A nanobody against a YmaF family protein

A glutamate on a strand of the target, a YmaF family protein from Bacillota, lay at the centre of this site, facing the nanobody's CDR2 loop. Its carboxylate offered hydrogen-bond acceptors, and its short carbon stem offered a surface for packing. All structures and binding effects here were model predictions and should not be taken as experimental findings.

Target sequence: MEEIIMGKKYCEEKCQNPYYHVHSYAIYTQVDDCHRHIIRGVTSPAPDTPGHKHDFEGTTSCNEGHTHCYHGCTEKPKYMCNGHIHDFCGKTSCDEGHKHRYQGTTDRDRRSFCR

Starting nanobody: QVQLVESGGGLVQAGGSLRLSCAASGRTGHLIAMGWFRQAQGKEREFVATISRFSKRTYYTNSVKGRFTISRDDATNTVYLQMNSLKPEDTAIYYCAASKTFNALLLFTPPEYAYWGQGTQVTVSS

Structure prediction before any mutation:
Amino acid sequence: MEEIIMGKKYCEEKCQNPYYHVHSYAIYTQVDDCHRHIIRGVTSPAPDTPGHKHDFEGTTSCNEGHTHCYHGCTEKPKYMCNGHIHDFCGKTSCDEGHKHRYQGTTDRDRRSFCR
Amino acid sequence: QVQLVESGGGLVQAGGSLRLSCAASGRTGHLIAMGWFRQAQGKEREFVATISRFSKRTYYTNSVKGRFTISRDDATNTVYLQMNSLKPEDTAIYYCAASKTFNALLLFTPPEYAYWGQGTQVTVSS
Repeated sequence: MEEIIMGKKYCEEKCQNPYYHVHSYAIYTQVDDCHRHIIRGVTSPAPDTPGHKHDFEGTTSCNEGHTHCYHGCTEKPKYMCNGHIHDFCGKTSCDEGHKHRYQGTTDRDRRSFCR
Repeated sequence: QVQLVESGGGLVQAGGSLRLSCAASGRTGHLIAMGWFRQAQGKEREFVATISRFSKRTYYTNSVKGRFTISRDDATNTVYLQMNSLKPEDTAIYYCAASKTFNALLLFTPPEYAYWGQGTQVTVSS
């Protein structure tokens, strides 16, 4: 099920009550095959409802002449006094004969447009 | 190196339909976002729709919601834009675009996309 369809006037009634937001992230993978990559990006938008999660996907930095794909879903929000964050983890695609494990935490929520 | 080739453009009457295709070739394994922009004469290139590789999330500009549907076939590295209920204001050159990232804040901007096709003309007569 699609979580959001973006557009200037396309907003469900629920978007007006709970705001839609995203999180940026920038982490290193674990070292595998004597190197690592950077996983950097922005999550999918989601409304700030109890237990919400975000999708993430992308391509790592190019290191040692190659990249990996990654994708997944964050954990539930961890709230703090000035916003919330999400943990996430996974394994990259297998490229050049290896994968990389990764684990990290997003930055704090950032307002997204209901577009 | 990635090459994007659009097809399916043409002349159609208002209310009609067209289906655009964009085939990606080359080193396509790192492509995450694939989508469409359009440029009407005298205007800047504007976002139409995009689809992500893994979650298959879709995004549309408001003026096409309910009329256009983007889809993706990963086996052939091809993205499609089904355009129904076409209007004269949909007349434009439609460009296929692809990115190694899927950034929800920047999906609407041309600089987010590293690869572009040559474009295909869509003309909707009244």

Numbering is sequential along each chain, with no antibody scheme. The glutamate was target E57. Around it, CDR1 reached target T59, while CDR3 touched target V22, V42, P45, T59 and R115. Every mutation was in the binder, and each mutant was compared with the best design so far, called the reference.

The first mutant was H30→R/S55→H. In CDR1, H30 had hydrogen-bonded through its backbone to target T59. In CDR2, S55 had touched target D55 and hydrogen-bonded to target E57. The pair raised predicted affinity and became the reference. In a shifted pose, R30 lay along target T59, T67, H68 and C69, hydrogen-bonded to T67 and formed a salt bridge with target D95. H55 bonded to the backbone of target F56 and G72. Both larger side chains reached new partners, so either could have helped.

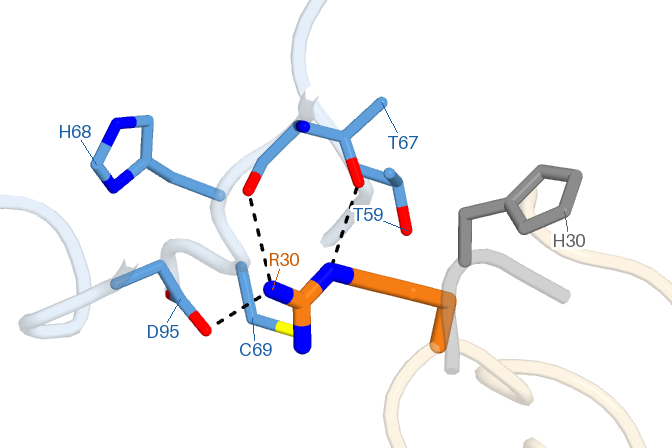
H30→R beside target T59, T67, H68, C69 and D95, with the old side chain gray, the new one orange and the target blue. Only one of the repeated predictions is pictured each time, with dashes for its possible hydrogen bonds; the text goes by what most predictions agree on, which may be fewer bonds.

In R57→N/L105→F, CDR2 gave up an arginine that had touched target S44 and paired with target D55, and CDR3 a leucine resting on target V22. The modelled grip stayed about as it was, and so did the reference. N57 hydrogen-bonded to target D55, while F105 added contact with target R110 and F113. The extra packing may have offset the lost salt bridge.

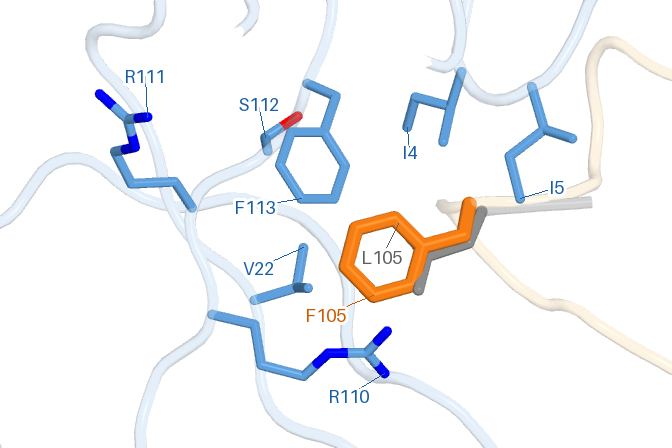
L105→F among target V22, R110 and F113.

Next came G29→N/F54→S. G29 in CDR1 had only grazed target C69, whereas F54 in CDR2 had packed against target E57, C69 and H71. The predicted complex was far weaker, and no reliable pose emerged. Serine could hardly cover the ring's surface, though losing the flexible glycine might also have mattered.

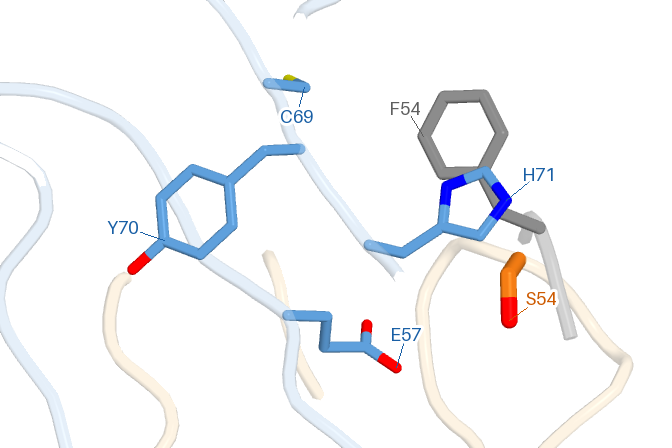
F54→S near target E57, C69 and H71.

H55→Y/Y59→R changed two CDR2 residues. H55 had lain against target D55, E57 and G72, and Y59 had brushed target P45. Binding was expected to stay about the same, so neither mutation was kept. Y55 retained the hydrogen bond to target G72 and added packing on H71, while R59 found no lasting partner. One ring apparently substituted for another at position 55.

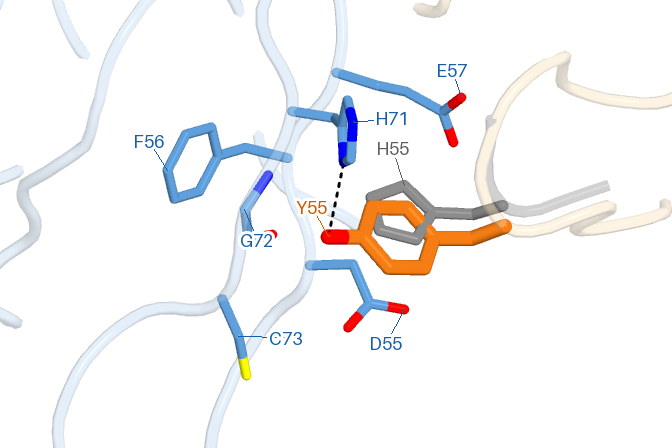
H55→Y beside target D55, E57, H71 and G72.

G29→I/F54→L again replaced the glycine near target C69 and the ring against target E57, C69 and H71. This lowered predicted affinity sharply and left the binder without a dependable pose. Leucine kept the hydrophobic character, so the flat shape of phenylalanine may have been needed, unless isoleucine at 29 was responsible.

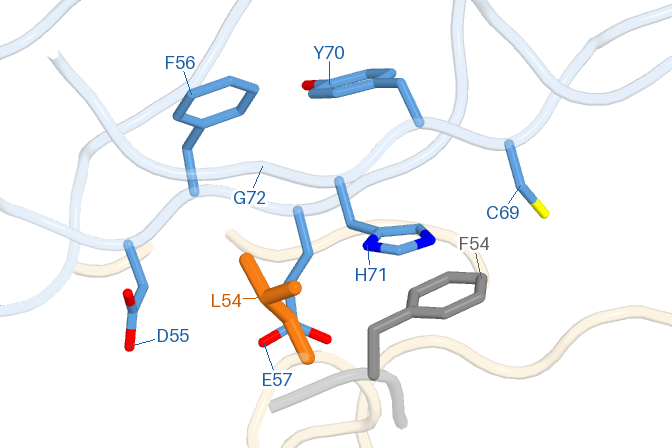
F54→L, laid onto the reference pose, near target E57, C69 and H71.

In R53→F/H55→N, the CDR2 arginine had bonded to target E57 through its backbone, and the histidine to the backbone of target F56 and G72. The computed grip loosened greatly, and the binder could not be placed with confidence. Removing a positive charge near the acidic target D55 and E57 was one possible cause, but the two mutations could not be separated.

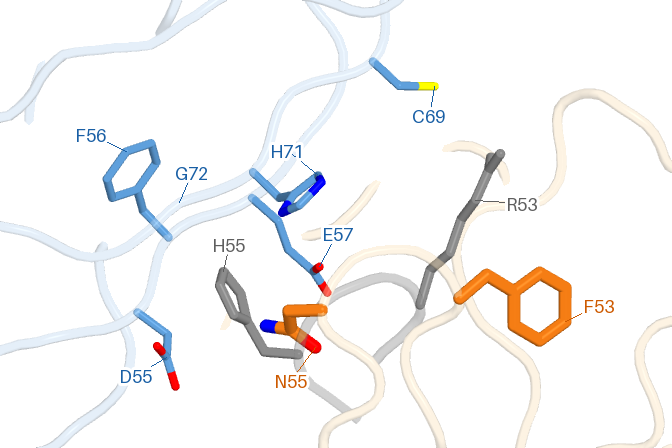
R53→F and H55→N near target D55, F56, E57 and G72.

H55→S/T109→Q restored the original serine in place of the ring on target D55, E57 and G72, and changed a CDR3 threonine that had no regular contact. The predicted complex was little different, and the reference stood. S55 hydrogen-bonded to target E57 again, and Q109 remained unengaged. This suggested that R30 had supplied most of the first mutant's gain.

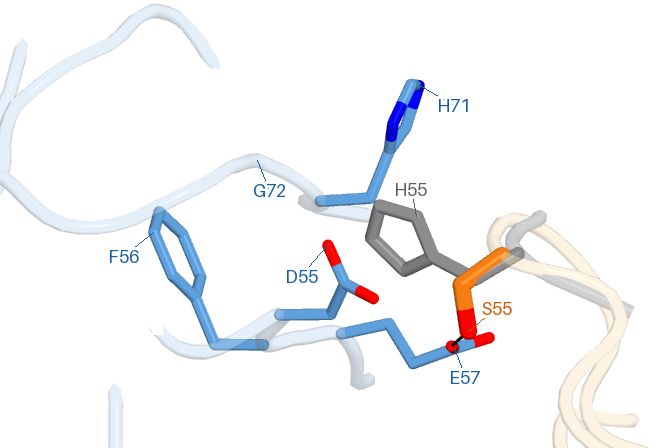
H55→S beside target D55, E57 and G72.

S52→R/F54→V altered a CDR2 serine that had hydrogen-bonded to target E57, along with the ring on target E57, C69 and H71. Binding was predicted to weaken greatly. The binder adopted a different pose, with R52 forming a salt bridge to target E57 and V54 touching only that residue. The new charge pair apparently could not make up for lost packing or added bulk.

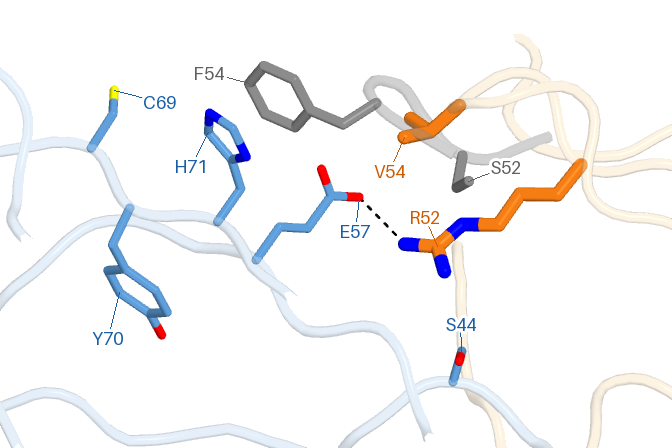
S52→R and F54→V with target E57, C69 and H71.

K100→F/L105→F lay wholly in CDR3, where K100 had bonded to target T59 through its backbone and L105 had touched target V22. The pair lowered predicted affinity. F100 kept the backbone bond and F105 reached target R110, so the contacts did not explain the loss. Since F105 had appeared in a neutral mutant, suspicion fell on position 100.

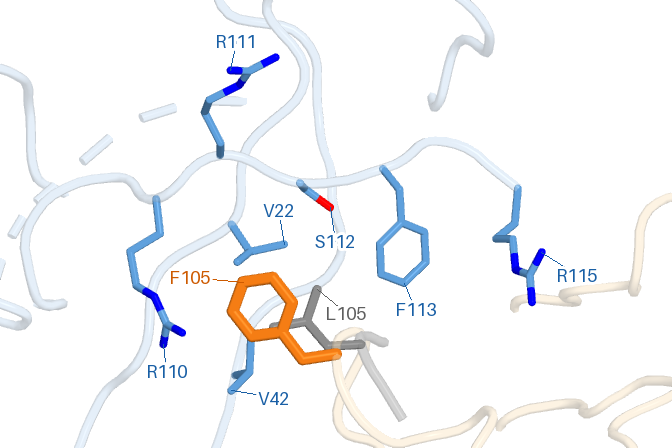
L105→F beside target V22 and R110.

G29→Y/I32→T lay in CDR1, where G29 had skimmed target C69 and I32 had packed on target E57 and G58. The modelled grip loosened. Both new residues made only glancing contact, and in the shifted pose binder R30 lost its hydrogen bonds to target T67. Weaker packing at 32 or a less flexible loop at 29 could have displaced the arginine.

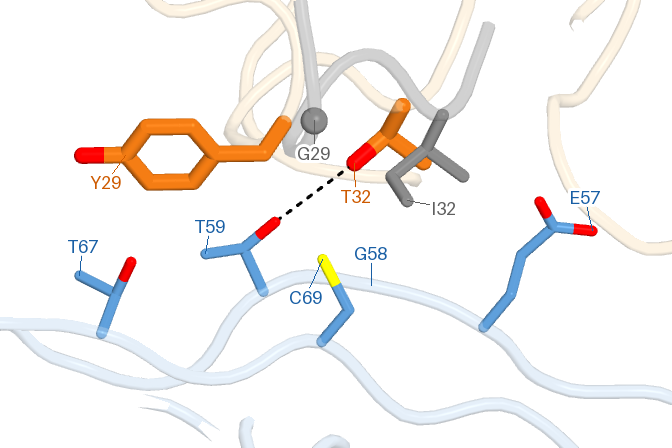
G29→Y and I32→T near target E57, G58, T59, T67 and C69.

With A104→D/L105→Y, the residues replaced had rested on target P45 and V22, respectively. The predicted complex was weaker. D104 still touched target P45, while Y105 added target I5 and S112 and bonded to the backbone of R111. Binder R57 switched its salt bridge from target D55 to E57. A carboxylate against proline, with no positive partner, may have cost more than the tyrosine gained.

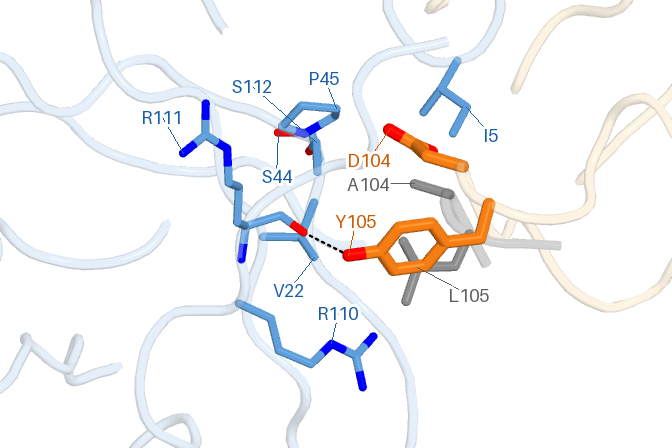
A104→D and L105→Y among target I5, V22, P45, R111 and S112.

S52→T/A104→G added a methyl group to the serine bonded to target E57 and removed the methyl that had touched target P45. Binding was expected to improve, and this mutant became the reference. T52 kept the hydrogen bond and also packed on target E57. G104 formed a backbone-to-backbone hydrogen bond with target V42, probably because glycine let the loop approach more closely. Either mutation could have produced the gain.

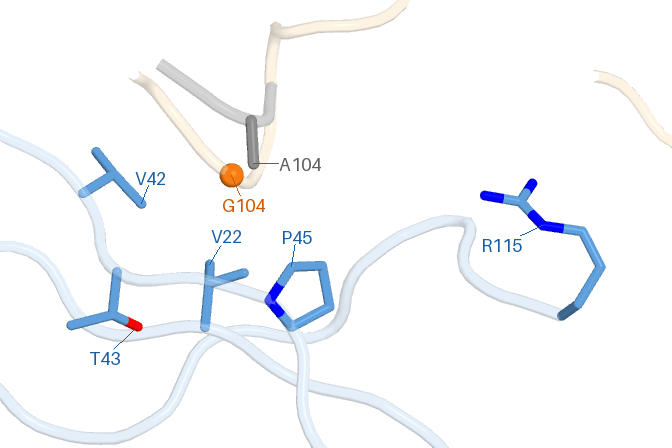
A104→G beside target V42, T43 and P45.

R30→H/H55→S returned two positions to their starting residues. R30 had engaged target T59, T67 and D95, and H55 the backbone of target F56 and G72. This cut predicted affinity steeply. H30 scarcely reached target T59, S55 kept only a hydrogen bond to target E57, and binder K100 lost its bond to target T59. Because serine at 55 had been tolerated earlier, losing the arginine was the likelier cause.

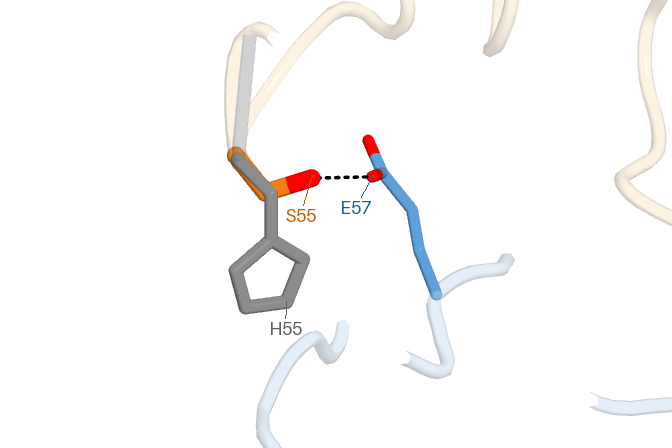
H55→S beside target E57, with the reference binder laid onto the mutant's pose.

R30→F/F54→V replaced both the arginine paired with target D95 and the ring on target C69 and H71. The computed grip was much looser, and no trustworthy pose was found. Phenylalanine could not form the arginine's salt bridge, and valine offered less surface than a ring, so both probably contributed.

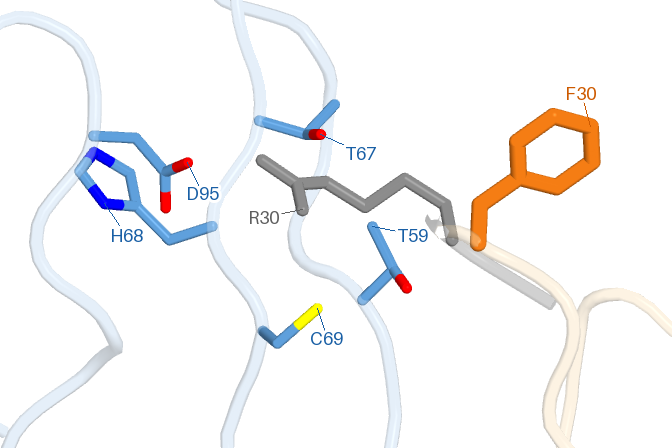
R30→F near target T59, T67, H68, C69 and D95.

In T52→H/G104→T, the threonine had bonded to and packed on target E57, and the glycine had met the backbone of target V42. The predicted complex was far weaker, with no settled pose. Both replacements were bulkier and plausibly crowded places where the chains ran close together.

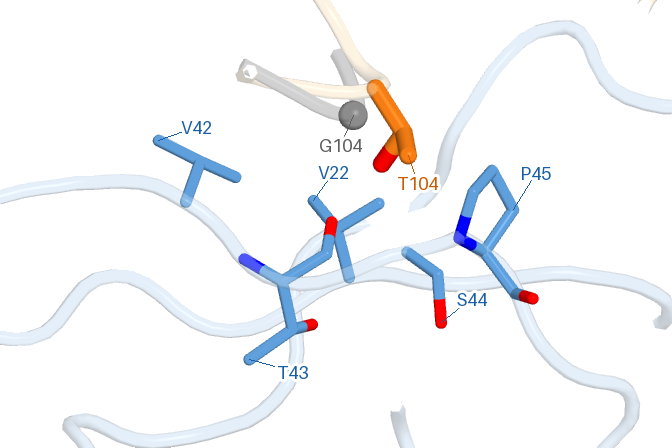
G104→T, laid onto the reference pose, near target V42, T43, S44 and P45.

T101→Q/F108→D changed a CDR3 threonine without a consistent contact and a phenylalanine that had leaned on target R115. Binding was predicted to improve, and the mutant became the reference. Q101 hydrogen-bonded to the backbone of target T59. D108 formed a salt bridge with target R115, against which binder Y59 and L107 now also packed. Glutamine's longer reach and the complementary charge were both plausible reasons.

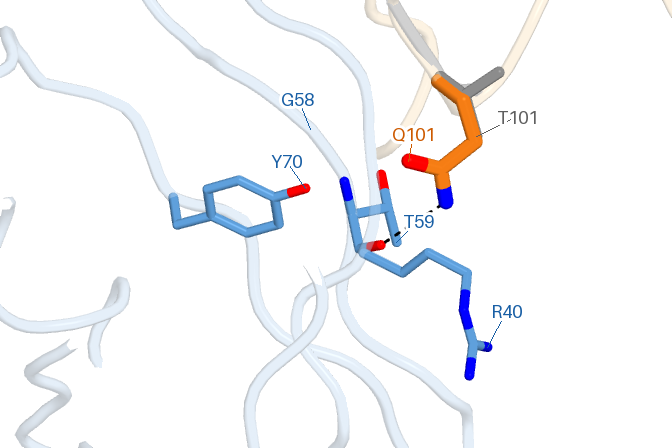
T101→Q beside target R40, G58, T59 and Y70.

G104→R/L107→F replaced the glycine, by now bonded to the backbone of target V42 and T43, and the leucine on target R115. The pair greatly lowered predicted affinity. R104 gained a salt bridge with target D55, but F107 had no stable contact and binder R30 lost its hold on target T59 and H68. The large side chain at 104 may have pushed the binder out of position.

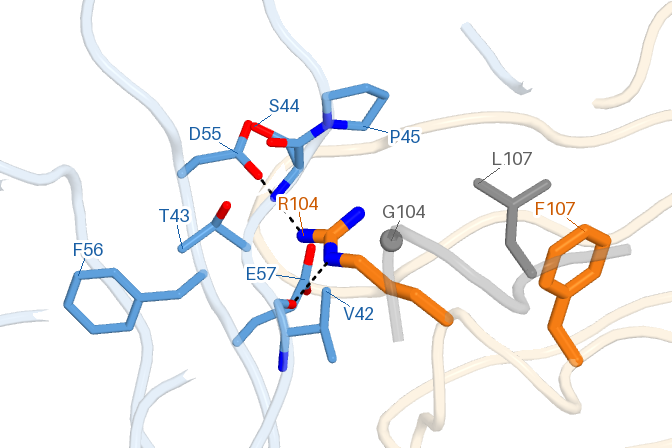
G104→R and L107→F with target V42, T43, S44 and D55.

The best design overall was therefore the T101→Q/F108→D mutant, which also carried H30→R/S55→H and S52→T/A104→G. It was predicted to bind far better than the starting nanobody, with a confidently modelled interface.

Final nanobody: QVQLVESGGGLVQAGGSLRLSCAASGRTGRLIAMGWFRQAQGKEREFVATITRFHKRTYYTNSVKGRFTISRDDATNTVYLQMNSLKPEDTAIYYCAASKQFNGLLLDTPPEYAYWGQGTQVTVSS

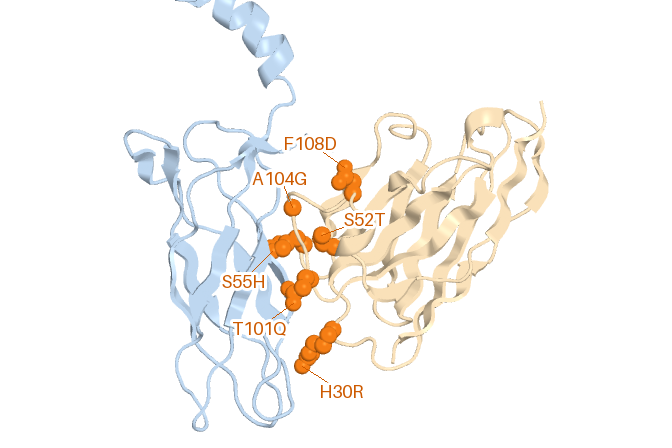
The final complex, with the target pale blue, the binder pale orange and the side chains that differ from the start as orange spheres.

Although mutations always came in pairs, the predictions favored a consistent arrangement. Around target E57, they favored a small hydroxyl side chain at binder position 52 and phenylalanine at 54, covering target C69 and H71. Every mutant lacking that ring fared far worse. Binder position 55 was more permissive, accepting histidine, tyrosine or serine. On one flank, the predictions favored arginine at binder 30, long enough to reach target T67 and D95, with I32 packed nearby and Q101 bonded to target T59. On the other, they favored glycine at binder 104 against the backbone of target V42 and T43, and aspartate at 108 facing target R115.

The changes to avoid were those that accompanied predicted losses: removing binder R30 or F54, adding bulk at 52, placing large or charged side chains at 104, and, less certainly, replacing G29, I32, R53, K100 or L107. A new salt bridge did not help the predicted binding when the surrounding fit was lost.